Student: The target is the membrane-bound lysozyme inhibitor of c-type lysozyme from Rhizobiaceae: MSRTKNGMPALAGAVFLMSLTPAFAEDKTGVIYRCDDGKGVTASFLTASNEVLLTTDGQSFRLPQGLSGSGARYTDGSVLFWIKGNDAQLEAPGRSTSCHVQ

The starting antibody Fv is: VH: QVQLVQSGAEVKKPGASVKVSCKASGYTFTGYLINWMRQAPGQGLEWMGWIDTELGTTTYADKFQGRVTFTLDTSISTAYMELSRLRSDDTAVYYCARQGGGGDTVAGFDIWGQGTLVTVSS VL: DVVMTQSPLSLPVTLGQPASISCRSSQSLESSDSENDLHWYLQKPGQSPQLLIYEASNRFSGVPDRFSGSGSGTDFTLKISRVEAEDVGVYYCMQEGFKTNTFGQGTKLEIK

Predicted complex (target, then binder):
Amino acid sequence: MSRTKNGMPALAGAVFLMSLTPAFAEDKTGVIYRCDDGKGVTASFLTASNEVLLTTDGQSFRLPQGLSGSGARYTDGSVLFWIKGNDAQLEAPGRSTSCHVQ
Amino acid sequence: QVQLVQSGAEVKKPGASVKVSCKASGYTFTGYLINWMRQAPGQGLEWMGWIDTELGTTTYADKFQGRVTFTLDTSISTAYMELSRLRSDDTAVYYCARQGGGGDTVAGFDIWGQGTLVTVSS
Amino acid sequence: DVVMTQSPLSLPVTLGQPASISCRSSQSLESSDSENDLHWYLQKPGQSPQLLIYEASNRFSGVPDRFSGSGSGTDFTLKISRVEAEDVGVYYCMQEGFKTNTFGQGTKLEIK
């Protein structure tokens, strides 16, 4: 399933179907979000597998990209990270907050 | 050719459950979300939630949390909505609709099922 | 918990005259990429809803050019430049949120 139609906006525009080549799909690493609950999120986007690696509140999550009407939605069913432009929503057990790219 | 076809009308008693099917054709089923709405007689549209046809994850509107379940059978390109512990104010036409993403696809709900009337009579 | 408020709720219009429907959200719908996640649907009598306008201003395929959408942030408008008989029905705006979607109450357009 192509992830480009889910609109990782301007930041995702160069995803190539030449991903049959191993290992060198372009990732975005270390994107920092400031969240309204006072905690930060560091996100690394793994374009070869269409996942995000989050580090937040002393925890790390690896979330596959799912379908979305807009933005890019990442979830394992328990943790949700959904980005639209420079805004994001984070949901986890006991935590629900809006975030914004620094 | 792209269409969603829903199961037929149902009459239920309070306390029962109903399961409505929504069968897709003419497009790749696992490429689009399926949203569920309802419309009580003479009333507006009410969003109930959606299911990710690729991951199987769901989101339910708070009003329906705990009473509604969305499921899939991807082998026959079909989504299901089950609403439990029915009461008379659940009488409505229930709709499924697909949702595409941005970019090269249309946003919003571009294809809707024909609707399924569920009548809950006391 | 976005609330979408449509006005008017009832809109009698003379054939051939313009019509305007307002949709206001309790929270801004504008994202940092400037896209507005606001869509318009028409439900004709006895039919399922159909998409008219997506992302505030884009006409869906097959929708006549007398329909136009505009607005950003909290205030959105659907305009019909010249109302025709087939335009009768209920118009809904819908916001697409991060997790949830919300419809407005609907605007019933009738020919008077």

All structures and outcomes here are computed predictions, with no binding measurements behind them.

Numbering each chain sequentially, with H: and L: for the antibody's heavy and light chains and no prefix for the target, what does L:Asp33→Val do? This CDR-L1 aspartate rests against Gly85.

Tutor: Predicted binding is essentially unchanged, so the starting design remains the parent. Valine touches Lys84 as well as Gly85, while L:Phe98 loses contact with Ile83.

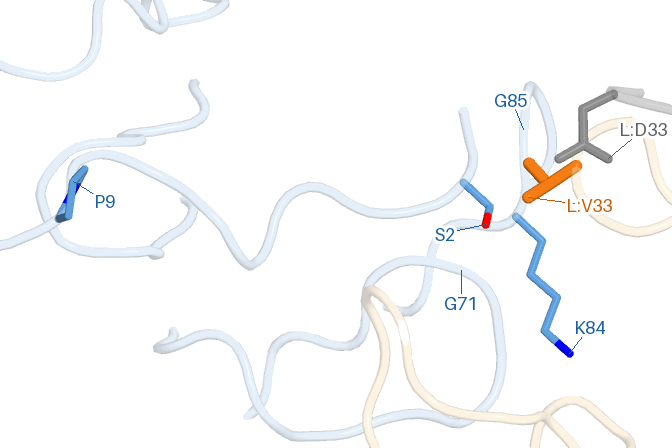
L:Asp33→Val, with the old side chain gray, the new one orange and target residues, including Lys84 and Gly85, blue. The close-ups each come from a single predicted structure, whose polar contacts are dashed; the discussion ignores those that don't recur across predictions.

Student: What about H:Thr53→Val with H:Gly101→Ala? The threonine grazes Leu67, and the glycine brushes Lys5, Ser68 and Gly69.

Tutor: The pair underperforms in silico. Alanine meets Leu67 and Ser68, forming a backbone hydrogen bond with the latter, but valine finds no lasting partner and L:Ser32 lets go of Asn86. The losses may outweigh the gains, though neither mutation can be blamed separately.

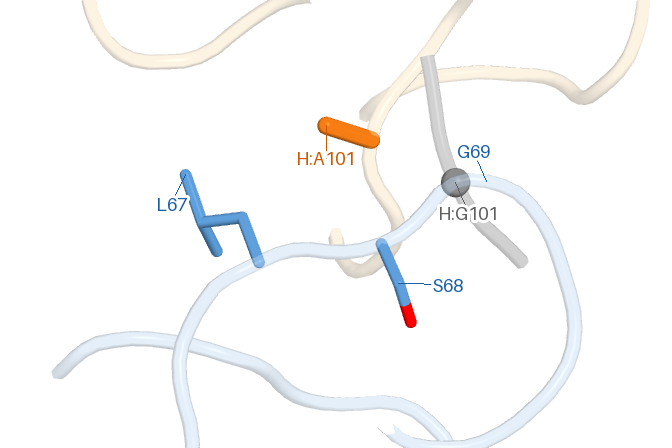
H:Gly101→Ala near Leu67, Ser68 and Gly69, with the old binder overlaid on the new pose.

Student: In CDR-H2, H:Glu54 lies against Leu67. How does H:Glu54→Lys fare?

Tutor: Predicted binding is improved, and this variant becomes the parent. Lysine keeps the Leu67 contact and hydrogen-bonds to the backbone of Gln65. That probably helps, since lysine can donate a hydrogen bond to a loop carbonyl and glutamate cannot. Bonds also appear from H:Gly100 to Gly69 and from L:Ser32 to Asp87.

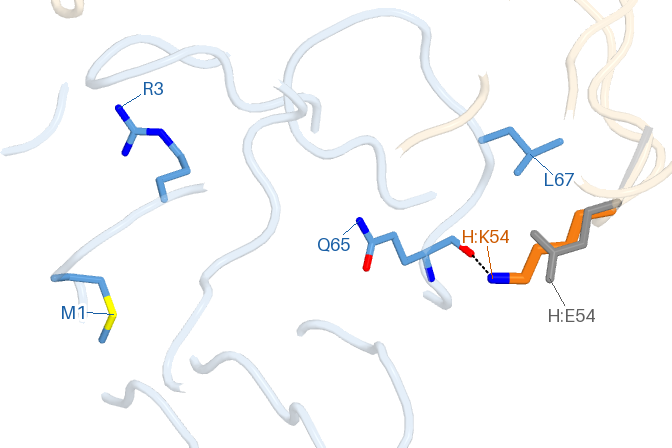
H:Glu54→Lys beside Gln65 and Leu67.

Student: Suppose H:Gly102→Val comes with L:Asp37→Leu. The glycine's backbone bonds to Ser68, while the aspartate hydrogen-bonds to Ser70 and forms a salt bridge with Lys84.

Tutor: Together they are predicted to be neutral, and the parent stays. Valine touches Asn6, and leucine leans on Ser70 without the polar links. New contacts with Arg3, including a salt bridge from L:Glu55, may compensate.

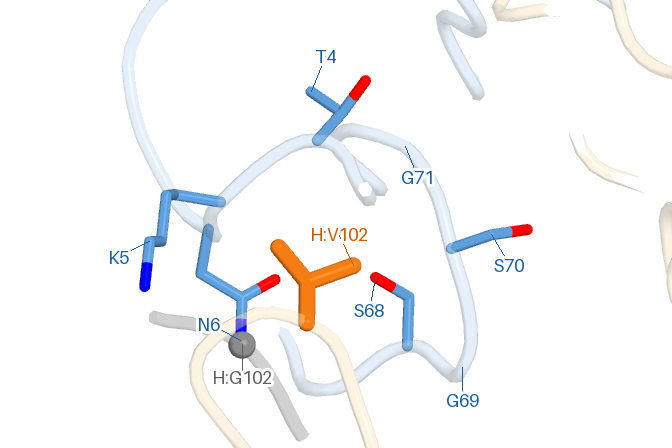
H:Gly102→Val with Asn6 and the target loop from Ser68 to Gly71.

Student: H:Leu55 sits against Gly66. What follows from H:Leu55→Thr?

Tutor: That variant is inferior by the score. Threonine only skims Gly66 and Arg73, and is probably too short to cover the loop as leucine does.

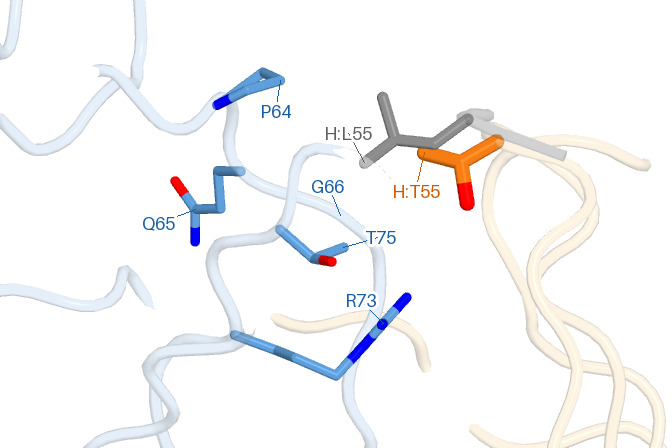
H:Leu55→Thr near Gln65, Gly66 and Arg73.

Student: And H:Leu33→Trp, where the CDR-H1 leucine contacts Leu67 and Ser68?

Tutor: Predicted binding is sharply reduced. Tryptophan retains both contacts and reaches Arg73 and Trp82, but H:Trp50 loses Arg73 and L:Asp37 loses its bond to Ser70. The large ring seems to make its extra contacts at the expense of existing ones.

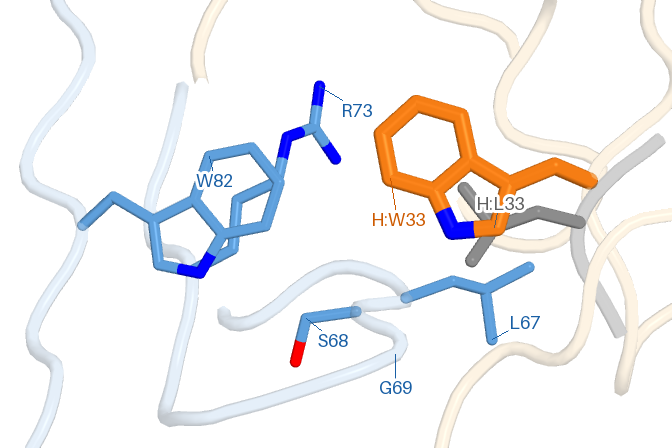
H:Leu33→Trp among Leu67, Ser68, Arg73 and Trp82.

Student: In the parent, H:Thr57 of CDR-H2 lightly touches Arg73, Thr75 and Gly77. What happens with H:Thr57→Asp?

Tutor: It outperforms the parent in silico and is carried forward. Aspartate forms a salt bridge with Arg73, a strand residue already paired with H:Asp52, and L:Lys99 gains contact with Trp82. The charge pairing likely outweighs the loss of backbone bonds from the CDR-H3 glycines to Ser68 and Gly69.

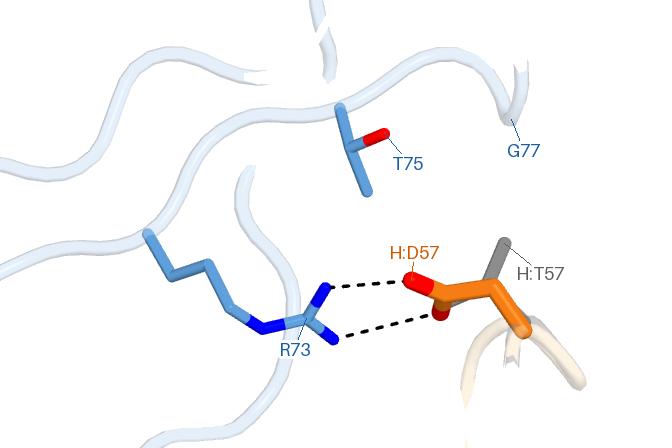
H:Thr57→Asp beside Arg73, Thr75 and Gly77.

Student: H:Gly100 now just brushes Ser68 and Gly69. Does H:Gly100→Asn matter?

Tutor: The mutation is predicted to be neutral and is not kept. Asparagine makes the same faint contacts. H:Gly101 regains its backbone bond to Ser68, apparently to little effect.

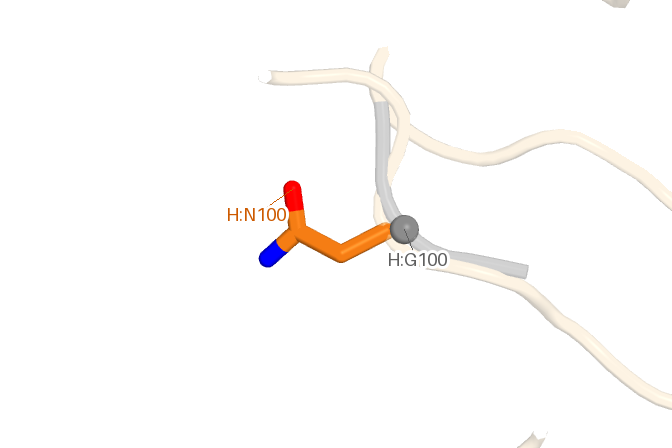
H:Gly100→Asn, with no target residue near enough to draw.

Student: How about H:Asp52→Asn plus L:Glu55→Asp? H:Asp52 contacts Leu67 and Arg73, bonding to the former's backbone and pairing with the latter's charge. L:Glu55, in CDR-L2, has a salt bridge to Lys5.

Tutor: This variant is far inferior by the score. Its placement on the target is too uncertain to describe contacts. Removing a negative charge beside Arg73 is a plausible cause, but shortening the light-chain acid could also contribute.

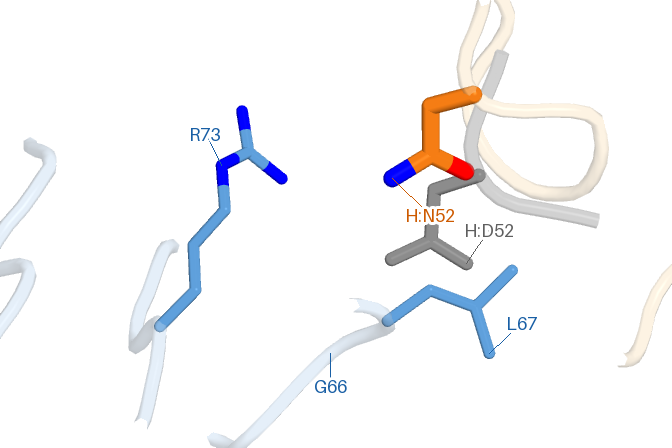
H:Asp52→Asn with Gly66, Leu67 and Arg73.

Student: H:Asp104 in CDR-H3 has no consistent target partner. What does H:Asp104→Gln give?

Tutor: Predicted binding is about the same, so the parent stands. Glutamine grazes Lys5, and H:Gly102 recovers its backbone bond to Ser68. The side chain seems too peripheral to matter much.

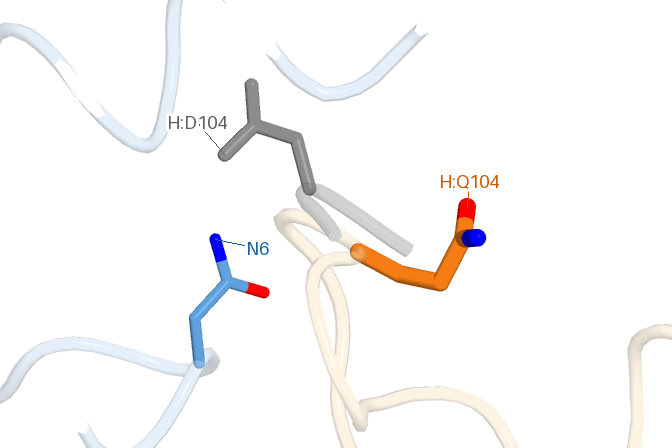
H:Asp104→Gln near Asn6.

Student: Returning to the leucine against Gly66, what about H:Leu55→Tyr?

Tutor: It is predicted to be strongly deleterious. Tyrosine still lies against Gly66, so the contacts don't explain the drop. Since threonine also underperforms, the site may prefer a medium-sized, nonpolar side chain.

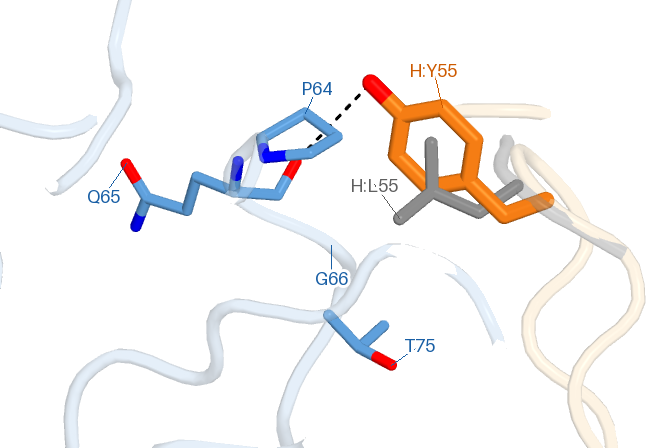
H:Leu55→Tyr beside Pro64, Gln65, Gly66 and Thr75.

Student: What comes of H:Gly31→Lys with L:Gly97→Asp? The first glycine, in CDR-H1, skims Leu67, and the second, in CDR-L3, bonds to Lys84 through its backbone.

Tutor: The pair is superior by the score and joins the parent. Lysine only brushes Leu67, aspartate only brushes Lys84, and L:Glu96 loses its bond to the Ser70 backbone. These contacts leave the gain unexplained, and neither mutation can be credited alone.

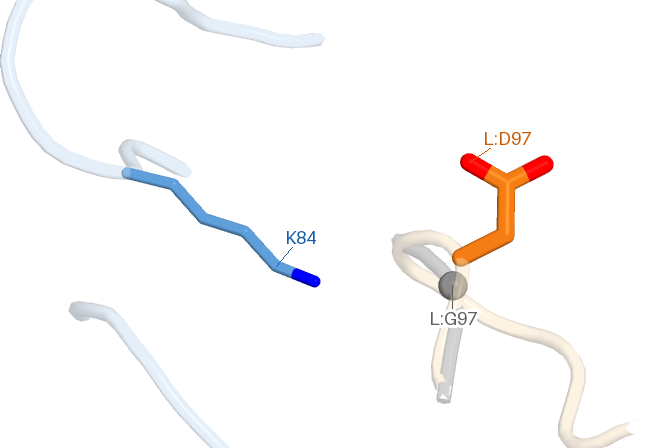
L:Gly97→Asp next to Lys84.

Student: Consider H:Lys31→Phe with H:Asp52→Ile. The lysine grazes Leu67, while the aspartate holds both the Leu67 backbone and Arg73.

Tutor: That combination underperforms heavily in silico. Phenylalanine hardly reaches Leu67, and isoleucine touches Leu67 and Arg73 with no hydrogen bond or salt bridge. The antibody shifts, separating H:Trp50 from Arg73 and H:Lys54 from Gln65 and Leu67. Both variants lacking H:Asp52 fall steeply, suggesting it is an anchor, although each carries another mutation.

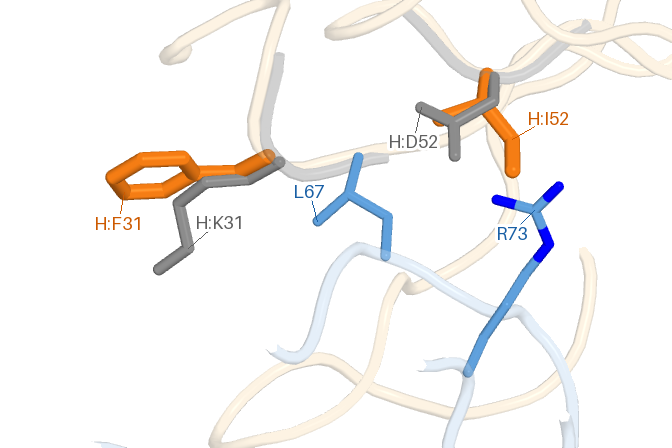
H:Asp52→Ile and H:Lys31→Phe near Leu67 and Arg73, with the old binder overlaid on the new pose.

Student: H:Lys54 bonds to Gln65 and touches Leu67, and H:Asp57 pairs with Arg73. What do H:Lys54→Glu and H:Asp57→Asn do together?

Tutor: They reduce predicted binding. Glutamate retains only the Leu67 contact, and asparagine sits loosely by Arg73, Thr75 and Gly77. This fits the earlier single mutations, which point to a hydrogen-bond donor at H:54 and a negative charge at H:57.

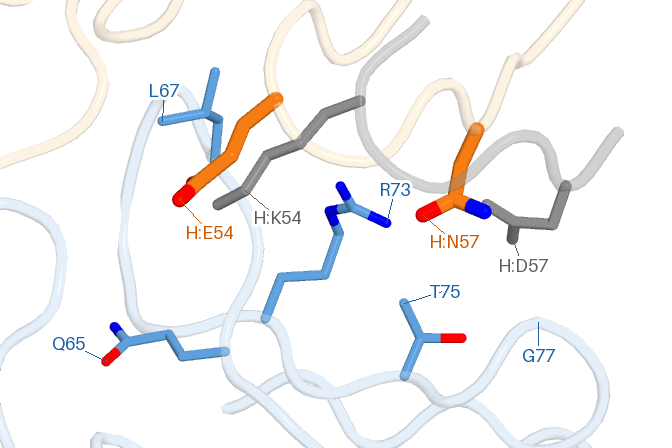
H:Lys54→Glu and H:Asp57→Asn with Gln65, Leu67 and Arg73.

Student: And L:Asp97→Asn, where the aspartate is in slight contact with Lys84?

Tutor: The variant is level by the score, leaving the parent in place. Asparagine touches Lys84 just as lightly, so a negative charge seems unnecessary here.

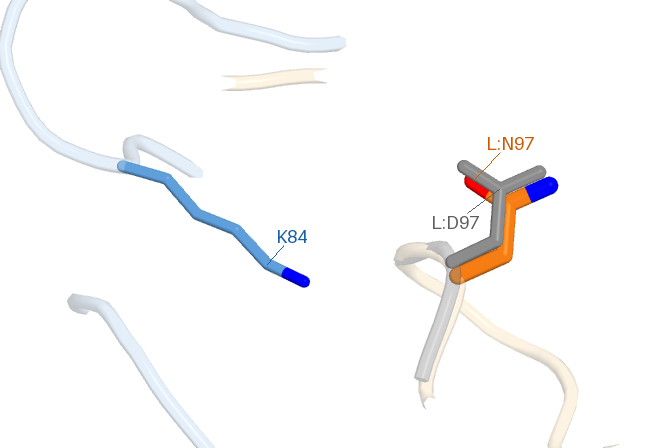
L:Asp97→Asn beside Lys84.

Student: L:Phe98 in CDR-L3 lies across the strand residues Trp82, Lys84, Ala88 and Gln89. How does L:Phe98→Leu compare?

Tutor: Predicted binding is roughly unchanged, and phenylalanine stays. Leucine covers only Trp82 and Lys84, while L:Glu96 loses its bond to Ser70 and L:Lys99 its contact with Leu80. Nonpolar contact with Trp82 and Lys84 may be enough.

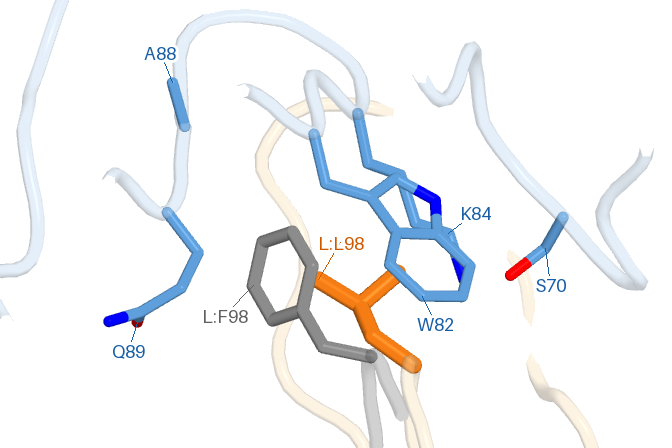
L:Phe98→Leu among Trp82, Lys84, Ala88 and Gln89.

Student: Which design ranks highest overall?

Tutor: The one carrying H:Gly31→Lys, H:Glu54→Lys, H:Thr57→Asp and L:Gly97→Asp. It far outperforms the start in silico, with a confidently modelled interface. Its sequence is: VH: QVQLVQSGAEVKKPGASVKVSCKASGYTFTKYLINWMRQAPGQGLEWMGWIDTKLGDTTYADKFQGRVTFTLDTSISTAYMELSRLRSDDTAVYYCARQGGGGDTVAGFDIWGQGTLVTVSS VL: DVVMTQSPLSLPVTLGQPASISCRSSQSLESSDSENDLHWYLQKPGQSPQLLIYEASNRFSGVPDRFSGSGSGTDFTLKISRVEAEDVGVYYCMQEDFKTNTFGQGTKLEIK

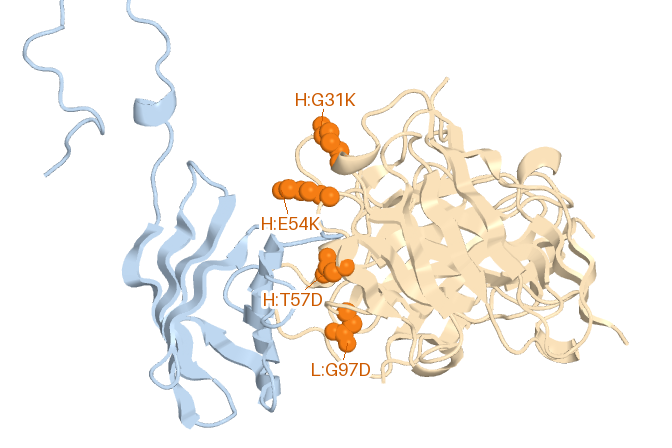
The final complex, with the target pale blue, the binder pale orange and side chains that differ from the start as orange spheres.

Student: What does this target want from a binder?

Tutor: The predictions favor a CDR-H2 matched to Arg73 and the loop from Gln65 to Leu67. That means aspartates at H:52 and H:57 for the arginine, lysine at H:54 for the Gln65 backbone, and leucine at H:55 over Gly66. Nearby, H:Leu33 covers Leu67 and Ser68, and H:Trp50, never varied, lies against Arg73 and Trp82.

The light chain appears more tolerant. Phenylalanine or leucine serves at L:98, and aspartate or asparagine at L:97. In the final model, L:Asp37 and L:Glu96 hydrogen-bond to Ser70, L:Asp37 pairs with Lys84 and L:Lys99 pairs with Glu91, though none of these links is shown to be essential.

The predictions argue against bulky aromatics at H:33 or H:55, a short polar residue at H:55, and removing the acids around Arg73. They favor complementary charge and fitting size over simply adding contacts.